The target is the DUF3291 domain-containing protein from Roseibium sp. RKSG952.

Target sequence: MMDGYHVAQLNVSRPKYDLSDPRFFDFFQYVNRVNAAADRSPGFVWRHIDADAEPGYASVFPYPDVIANLSVWETVADLEDFVFKTVHKRVLVRGGEWFSAKAAGHSVMWRVAKGQLPTFGEAAARLEHLNMHGASEFAFDWDHARQMNANRQVI

Starting minibinder sequence: MTRGQKMLKLQELLLRMLKKKIKESKDPEEKKDLEQDYRDAKRQYERIKERVEEREAEERKKKQ

Predicted structure:
Amino acid sequence: MMDGYHVAQLNVSRPKYDLSDPRFFDFFQYVNRVNAAADRSPGFVWRHIDADAEPGYASVFPYPDVIANLSVWETVADLEDFVFKTVHKRVLVRGGEWFSAKAAGHSVMWRVAKGQLPTFGEAAARLEHLNMHGASEFAFDWDHARQMNANRQVI
Amino acid sequence: MTRGQKMLKLQELLLRMLKKKIKESKDPEEKKDLEQDYRDAKRQYERIKERVEEREAEERKKKQ
């Protein structure tokens, strides 16, 4: 736990269909439920919404039509509690209906100073670093986060 | 159309579909869940709409 820092998380997914396709209606219904649950979750700080996407959004990620979820949480533990609870689990189970099989490195975490909010440009750079160099303090994944917790000297 | 405007239209379609499902539902528990889904979708719609309007206002200032 680093005093003065929050944790940012990016998850990117490549849709199988045009976003207006009726096959996505269940996905967006679940997304609205997940967002509402996140808003009520301990440690939630902020979420990026699509209206804030800058020009060139598609050129920031490795392919043009991604769905990107970018959020900030007080701690990794708070984020972990939210991600692996039942509501988010439903989206994880059904993801294959809407998204292509994920290539490695579709999710990344990093630390942001309290009061700072990440951009998609920063998030993409963190994801690229994770993919190219593996997990580090600059960019990490769940395995790294769990290993850090398991190695933690609480005593 | 901007990404925000595309998402706003998608949320409008979702709200219409949810209203239809609520009207057609014959199960009180399903109806209660659908009504919560509608409230959640409406909240997201209002957030997106506000940011789209702010973004458009910012873009008009840059063009002046």

All structures and effects on binding described here are a model's predictions, plausible but unmeasured.

The first candidate carried Leu10→Phe + Leu34→Gln + Ala41→His. Leu10, in the binder's first helix, rested against the target's Leu19 and Phe28, while the other two, in the second helix, only grazed the target. Predicted binding remained comparable, and the starting design was kept. Phe10 lay against target Phe25 and Phe28, and His41 hydrogen bonded to the backbone of target Gln29. The binder's Leu14 and Asp37 lost contacts, so gains and losses may have cancelled.

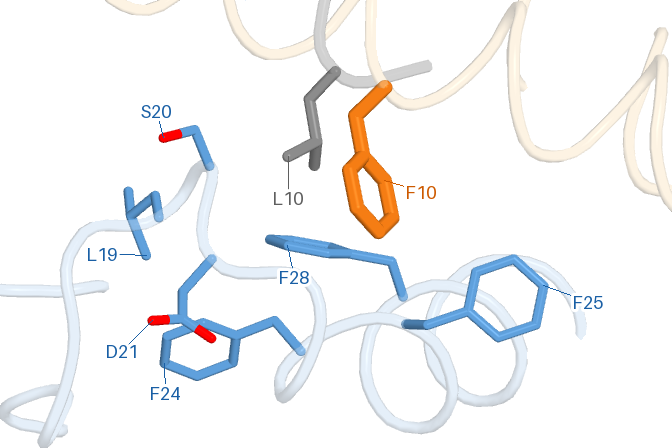
Leu10→Phe near target Leu19, Phe25 and Phe28, with the old side chain gray, the new one orange and target residues blue. Throughout, dashed lines are the polar contacts of just the one model drawn; a bond that most other predictions lack is treated as absent in the text.

Ala41→Lys + Val52→Gln changed second-helix residues that brushed the target's Asn32 and Ala51, respectively. The prediction was for weaker binding than the starting design. The binder could not be placed with confidence, leaving no contacts to explain why.

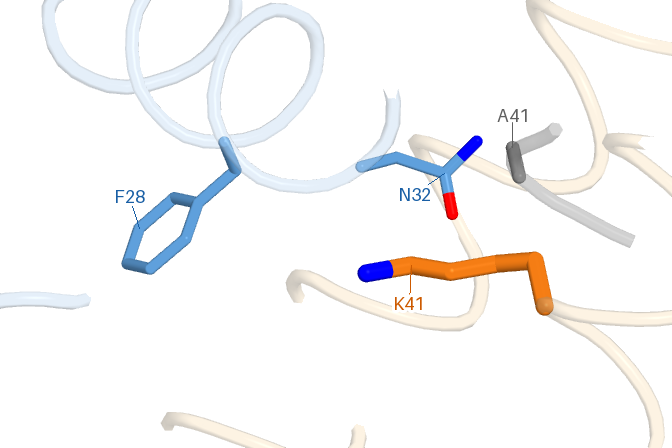
Ala41→Lys beside target Phe28 and Asn32.

Arg3→Ile + Gln11→Glu + Leu14→Gly altered the first helix. Arg3 had formed a salt bridge with target Asp50, Gln11 had hydrogen bonded to target Asn32, and Leu14 had covered target Phe28 and Gln29. The result was a loss of predicted affinity, with no reliable pose. Glycine removes a hydrophobic side chain and tends to loosen helices, and a more negative binder may suit this aspartate-bearing site poorly.

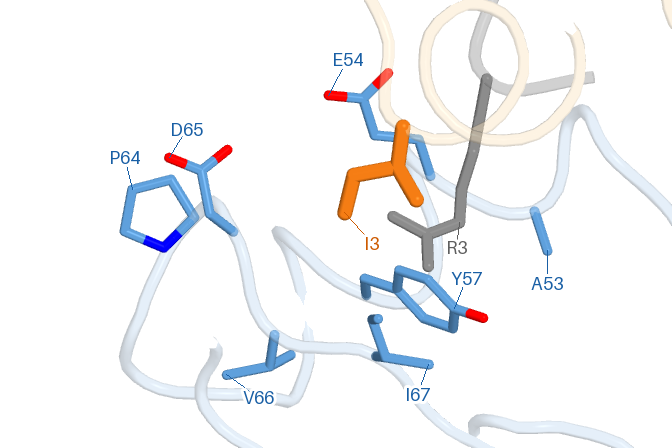
Arg3→Ile near target Tyr57, Pro64 and Val66.

Ile48→Arg replaced a second-helix residue that only skimmed the target's Ile49 and Ala51. It shifted predicted binding favorably, and this became the best design so far. Arg48 formed a salt bridge with target Asp50, while the first helix gained packing against target Phe24, Phe28 and Asn32. A long side chain with a charged, hydrogen-bonding tip probably reached partners that isoleucine could not.

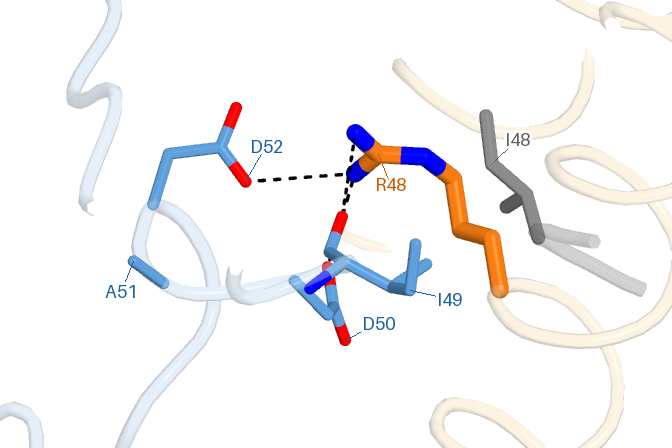
Ile48→Arg beside target Ile49, Asp50, Ala51 and Asp52.

Next came Met7→Phe + Leu10→Arg + Gln11→Val. All three original residues touched the target's Phe28, and Leu10 also met its Phe24 and Phe25. Engagement with the target was predicted to fade. The binder shifted, leaving Phe7 and Val11 without lasting contacts and Arg10 against target Leu19 and Phe28. A charge on this hydrophobic patch may have been costly, though its effect was not isolated.

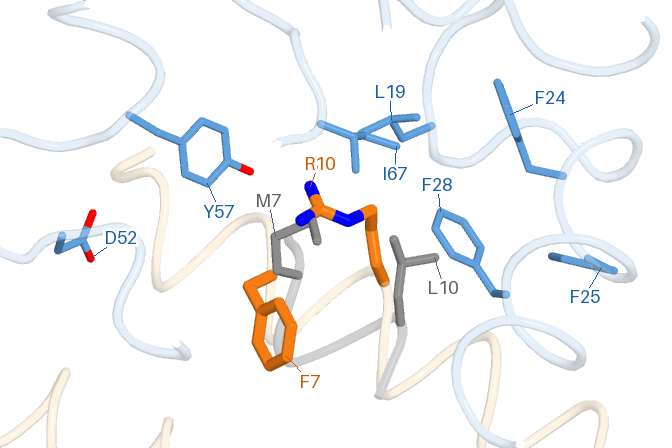
Leu10→Arg and Met7→Phe near target Leu19, Phe24, Phe25 and Phe28.

Arg48→Leu exchanged the arginine paired with target Asp50. Versus the best design so far, it was predicted to bind worse. Leu48 merely grazed target Asp52 and Ala53, and some first-helix packing disappeared. Like isoleucine before it, leucine apparently had little to offer this polar stretch.

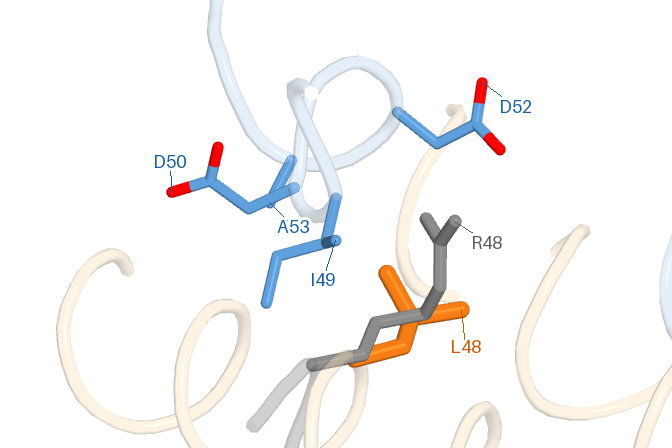
Arg48→Leu near target Asp50, Asp52 and Ala53.

Arg3→Tyr + Asp40→Gly + Arg51→Lys involved both helices. Arg3 had touched target Tyr57 and hydrogen bonded to the target's backbone, Asp40 had paired with target Arg40, and Arg51 had no consistent partner at this stage. Modelled binding deteriorated, and the pose became uncertain. Lost polar contacts or a glycine within the helix could have been responsible.

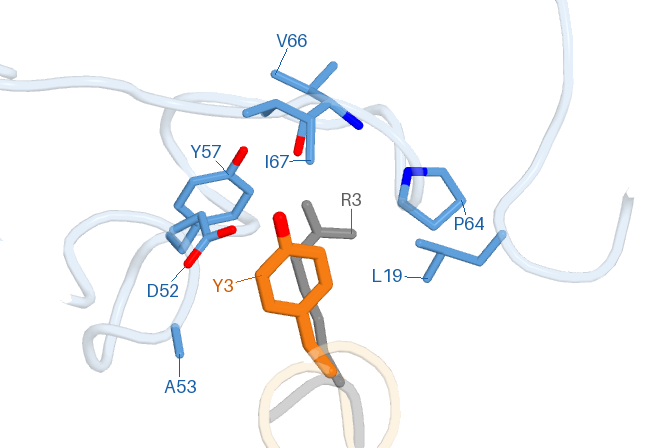
Arg3→Tyr, laid onto the earlier design's pose, near target Tyr57, Pro64 and Val66.

The next candidate combined Met17→Lys + Asp37→Glu + Arg47→Glu. Met17 had leaned on target Phe25 and Gln29, Asp37 had paired with target Arg33, and the binder's Arg47 had touched target Ile49. The prediction was a large improvement, and all three were carried forward.

Glu37 kept the salt bridge, packed against target Arg33 and hydrogen bonded to target Gln29, plausibly because glutamate reaches one carbon farther. Lys17 stayed on target Phe25 and Glu47 on target Ile49, where a negative charge may better suit the target's own nearby Arg47. The binder's Gln44 gained a hydrogen bond to target Asn35, and Arg48 traded its salt bridge with target Asp50 for a hydrogen bond to that residue's backbone. No single substitution could be given the credit.

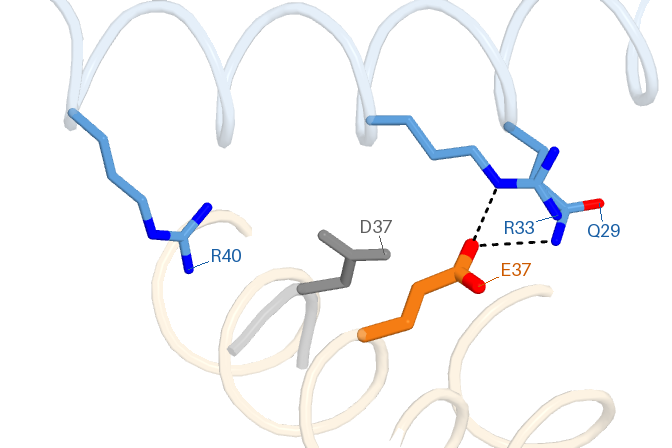
Asp37→Glu with target Gln29, Arg33 and Arg40.

Ala41→Pro changed a mid-helix residue in light contact with target Asn32. It brought a large loss of predicted affinity, and no dependable pose emerged. Proline cannot donate the backbone hydrogen bond a helix needs, so it probably distorted the segment carrying the binder's Glu37, Asp40 and Gln44.

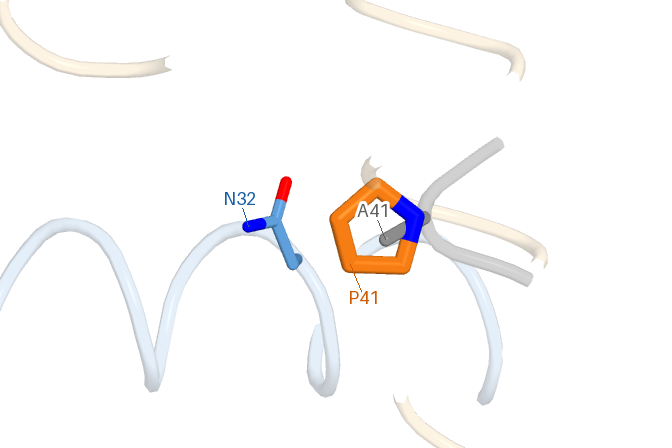
Ala41→Pro beside target Asn32.

Arg3→Asn + Glu37→Gln put neutral amides in place of residues paired with the target's Asp50 and Arg33, respectively. Together they shifted predicted binding unfavorably. Asn3 touched target Leu19, while Gln37 still lay against target Arg33 but no longer hydrogen bonded to target Gln29. Glutamine is about the size of glutamate, which suggests that charge mattered, at one or both positions.

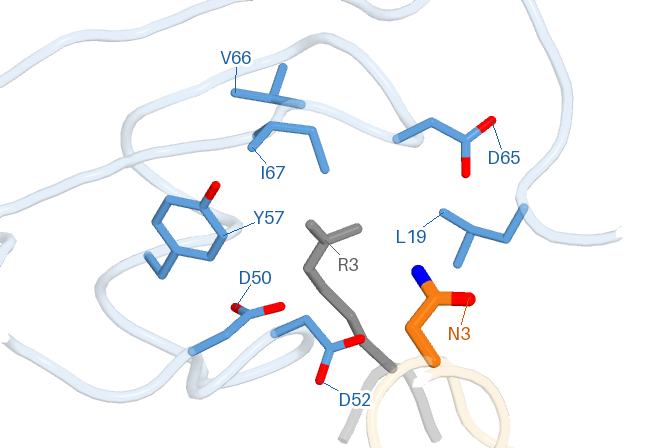
Arg3→Asn near target Leu19, Asp50 and Tyr57.

Glu37→His + Glu47→Asp replaced one glutamate that engaged target Gln29 and Arg33 and another that rested on target Ile49. The modelled hold on the target weakened. Both new residues kept their packing, but His37 made neither the salt bridge nor the hydrogen bond, and Gln44 lost its bond to target Asn35. Arg48 regained its salt bridge with target Asp50, apparently without making up the difference.

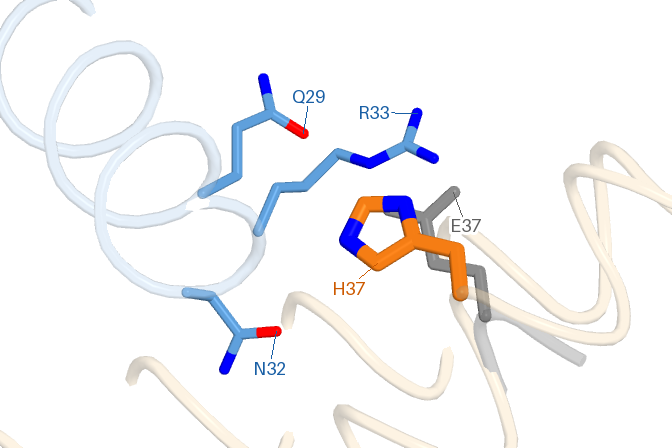
Glu37→His with target Gln29, Asn32 and Arg33.

Met7→Leu + Gln11→Ser changed two first-helix residues lying on target Phe28, with Gln11 also hydrogen bonded to target Asn32. This candidate was predicted to bind better than the best design so far, and took its place. Leu7 nestled among target Leu19, Phe28, Asp50 and Ala51, while Ser11 hardly reached the target. The binder's Leu14 and Arg48 gained packing on target Phe28, and Glu47 paired with target Arg47. Branched leucine may have fitted better, or the small serine may have made room for its neighbors.

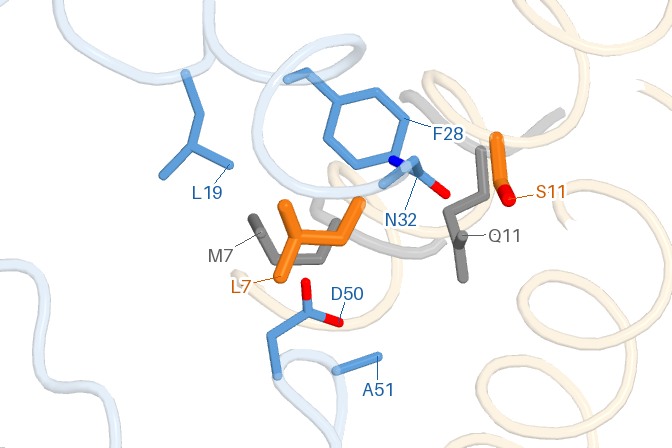
Met7→Leu and Gln11→Ser among target Leu19, Phe28, Asn32, Asp50 and Ala51.

Glu47→His + Arg48→Trp put rings in place of the partners of the target's Arg47 and Asp50. The binder's Arg48 had also hydrogen bonded to target Asn32. Predicted binding deteriorated sharply. His47 stayed on target Ile49, and Trp48 met target Phe28 and bonded to the backbone of target Ile49. These contacts were probably poor compensation for the missing salt bridges.

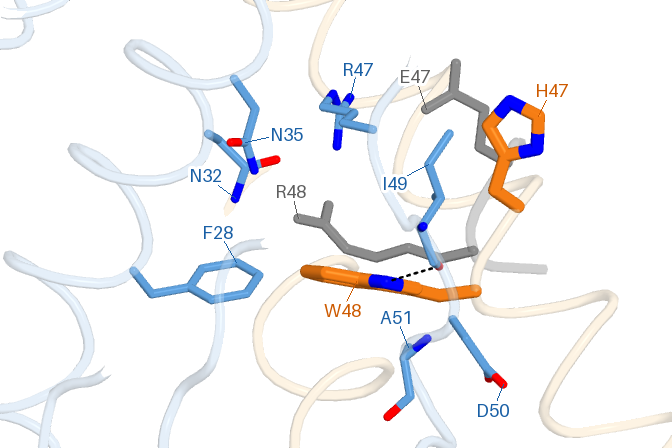
Arg48→Trp and Glu47→His near target Phe28, Arg47, Ile49 and Asp50.

In Leu18→Gly + Arg51→Gly, the leucine had only brushed target Gln29, whereas the arginine had packed on target Ile49 and paired with target Asp52. The model called binding much weaker. Neither glycine made appreciable contact, and the binder's Glu37 and Arg48 lost hydrogen bonds. The cost may have come from losing Arg51's contacts, from making both helices more flexible, or both.

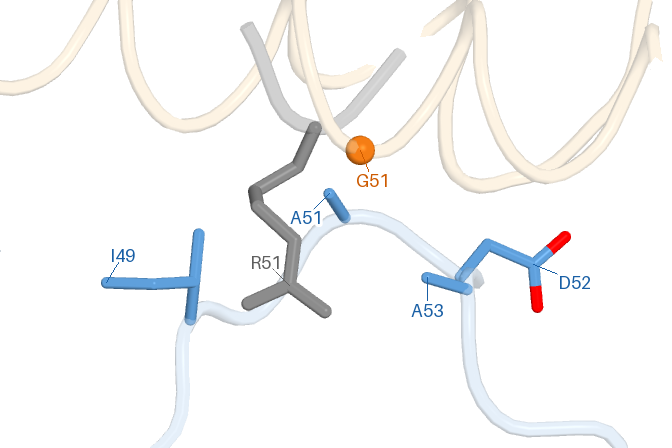
Arg51→Gly beside target Ile49, Ala51 and Asp52.

Leu7→Arg + Arg51→Trp changed the leucine lodged by target Leu19 and Phe28, along with the partner of target Asp52. Predicted affinity fell steeply. Arg7 formed a salt bridge with target Asp50 but left target Leu19 and Ala51, and Trp51 lay on target His48 and Ile49. The binder's Leu10 and Leu14 also lost aromatic contacts. New charge pairs seemingly could not offset the packing and salt bridges given up.

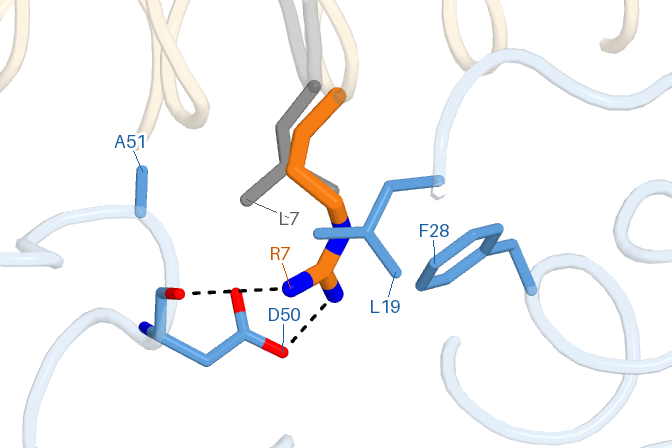
Leu7→Arg among target Leu19, Phe28, Asp50 and Ala51.

Leu7→Ile moved the branch point of the side chain touching target Leu19, Phe28, Asp50 and Ala51. It left predicted binding about where it was, and leucine stayed. Ile7 kept those contacts except the one with Leu19, suggesting that either branched hydrophobic shape fits here.

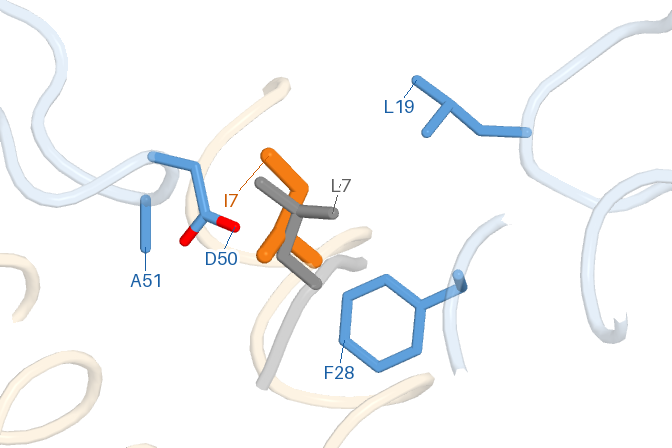
Leu7→Ile among target Leu19, Phe28, Asp50 and Ala51.

Leu14→Lys + Glu37→Leu came next. Leu14 had spanned target Phe25, Phe28, Gln29 and Asn32, and Glu37 had engaged target Gln29 and Arg33. Engagement was predicted to fall off greatly, with no trustworthy pose. Both substitutions plausibly mismatched their surroundings, placing a charge beside aromatic rings and a hydrocarbon beside an arginine.

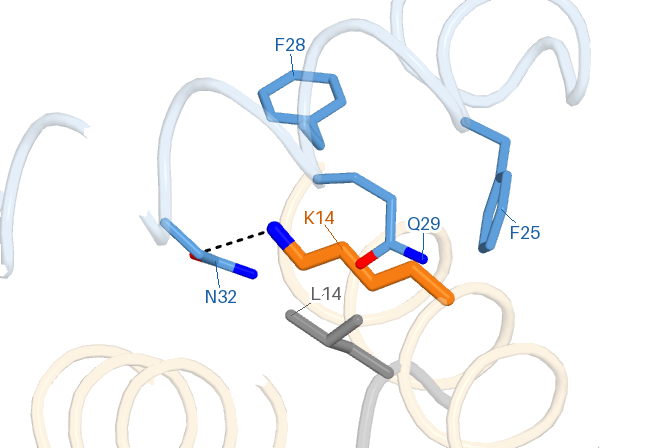
Leu14→Lys near target Phe25, Phe28, Gln29 and Asn32.

Leu14→Met + Ala41→Thr altered the same leucine and the alanine at the edge of target Asn32. Against the best design so far, the pair was expected to bind worse. Met14 kept the aromatic contacts but lost target Asn32, Thr41 added nothing, and Glu47 lost its salt bridge. Methionine's flexibility or threonine's poorer fit to a helix might account for the decline.

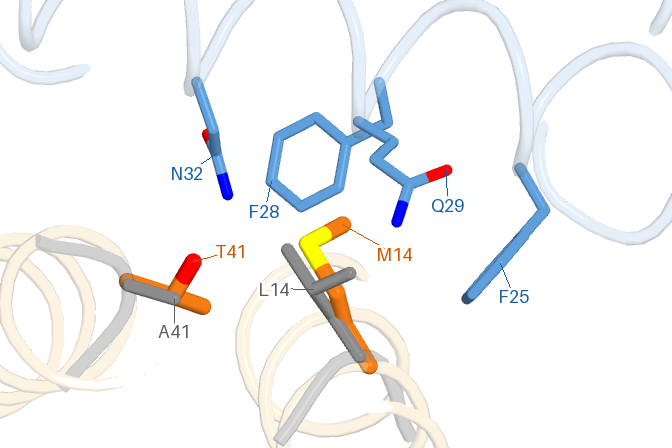
Leu14→Met and Ala41→Thr near target Phe25, Phe28, Gln29 and Asn32.

Arg48→Pro replaced a side chain that touched the target's Phe28 and Ala51, hydrogen bonded to its Asn32 and paired with its Asp50. Computed binding deteriorated. Pro48 only skimmed target Ile49, and the binder's Leu7 and Glu47 lost contacts too. As with leucine here, the loss of arginine's reach and polar tip was a likely cause, perhaps compounded by strain in the helix.

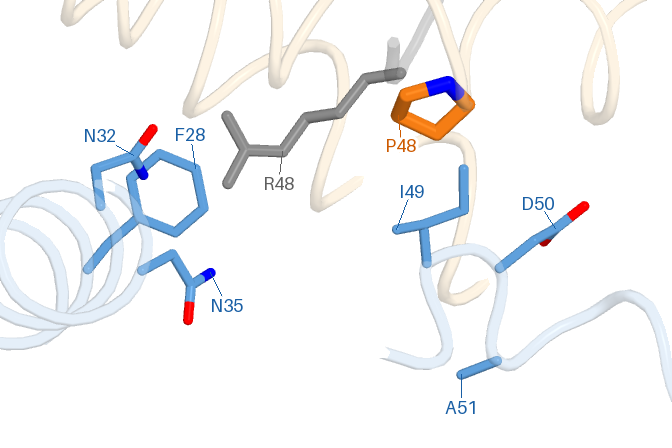
Arg48→Pro near target Phe28, Asn32, Ile49 and Asp50.

The best design overall carried Met7→Leu + Gln11→Ser + Met17→Lys + Asp37→Glu + Arg47→Glu + Ile48→Arg. It had a confidently modelled interface and was predicted to bind far better than the start.

Final sequence: MTRGQKLLKLSELLLRKLKKKIKESKDPEEKKDLEQEYRDAKRQYEERKERVEEREAEERKKKQ

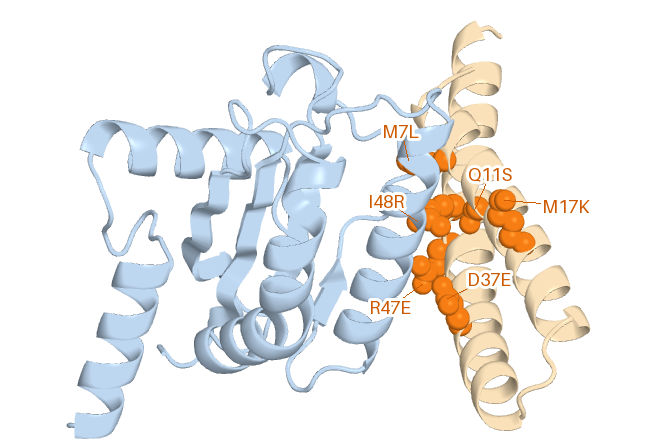
The final complex, with the target pale blue, the binder pale orange and side chains that differ from the start as orange spheres.

Against this target, the predictions favor a first helix that lays hydrophobic side chains over the target's Leu19, Phe24, Phe25 and Phe28. That means leucine or isoleucine at binder position 7 and leucines at 10 and 14, although phenylalanine at 10 was tolerated in one combination. Serine served at 11 alongside Leu7, and lysine at 17 still reached target Phe25.

On the second helix, they favor long, charged side chains that complement the target: Glu37 for target Arg33, Glu47 for target Arg47, Arg48 for target Asp50 and Asn32, and Arg51 for target Asp52. Of these, Arg48 has the firmest support, because it was changed on its own. The binder's Asp40 and Gln44 add polar contacts with the target's Arg40 and Asn35.

The predictions argue most directly against proline at binder positions 41 and 48 and aliphatic side chains at 48. Combined substitutions also caution against glycine within the helices, positive charges at 7, 10 or 14, and uncharged replacements for the binder's Arg3, Glu37, Glu47 or Arg51.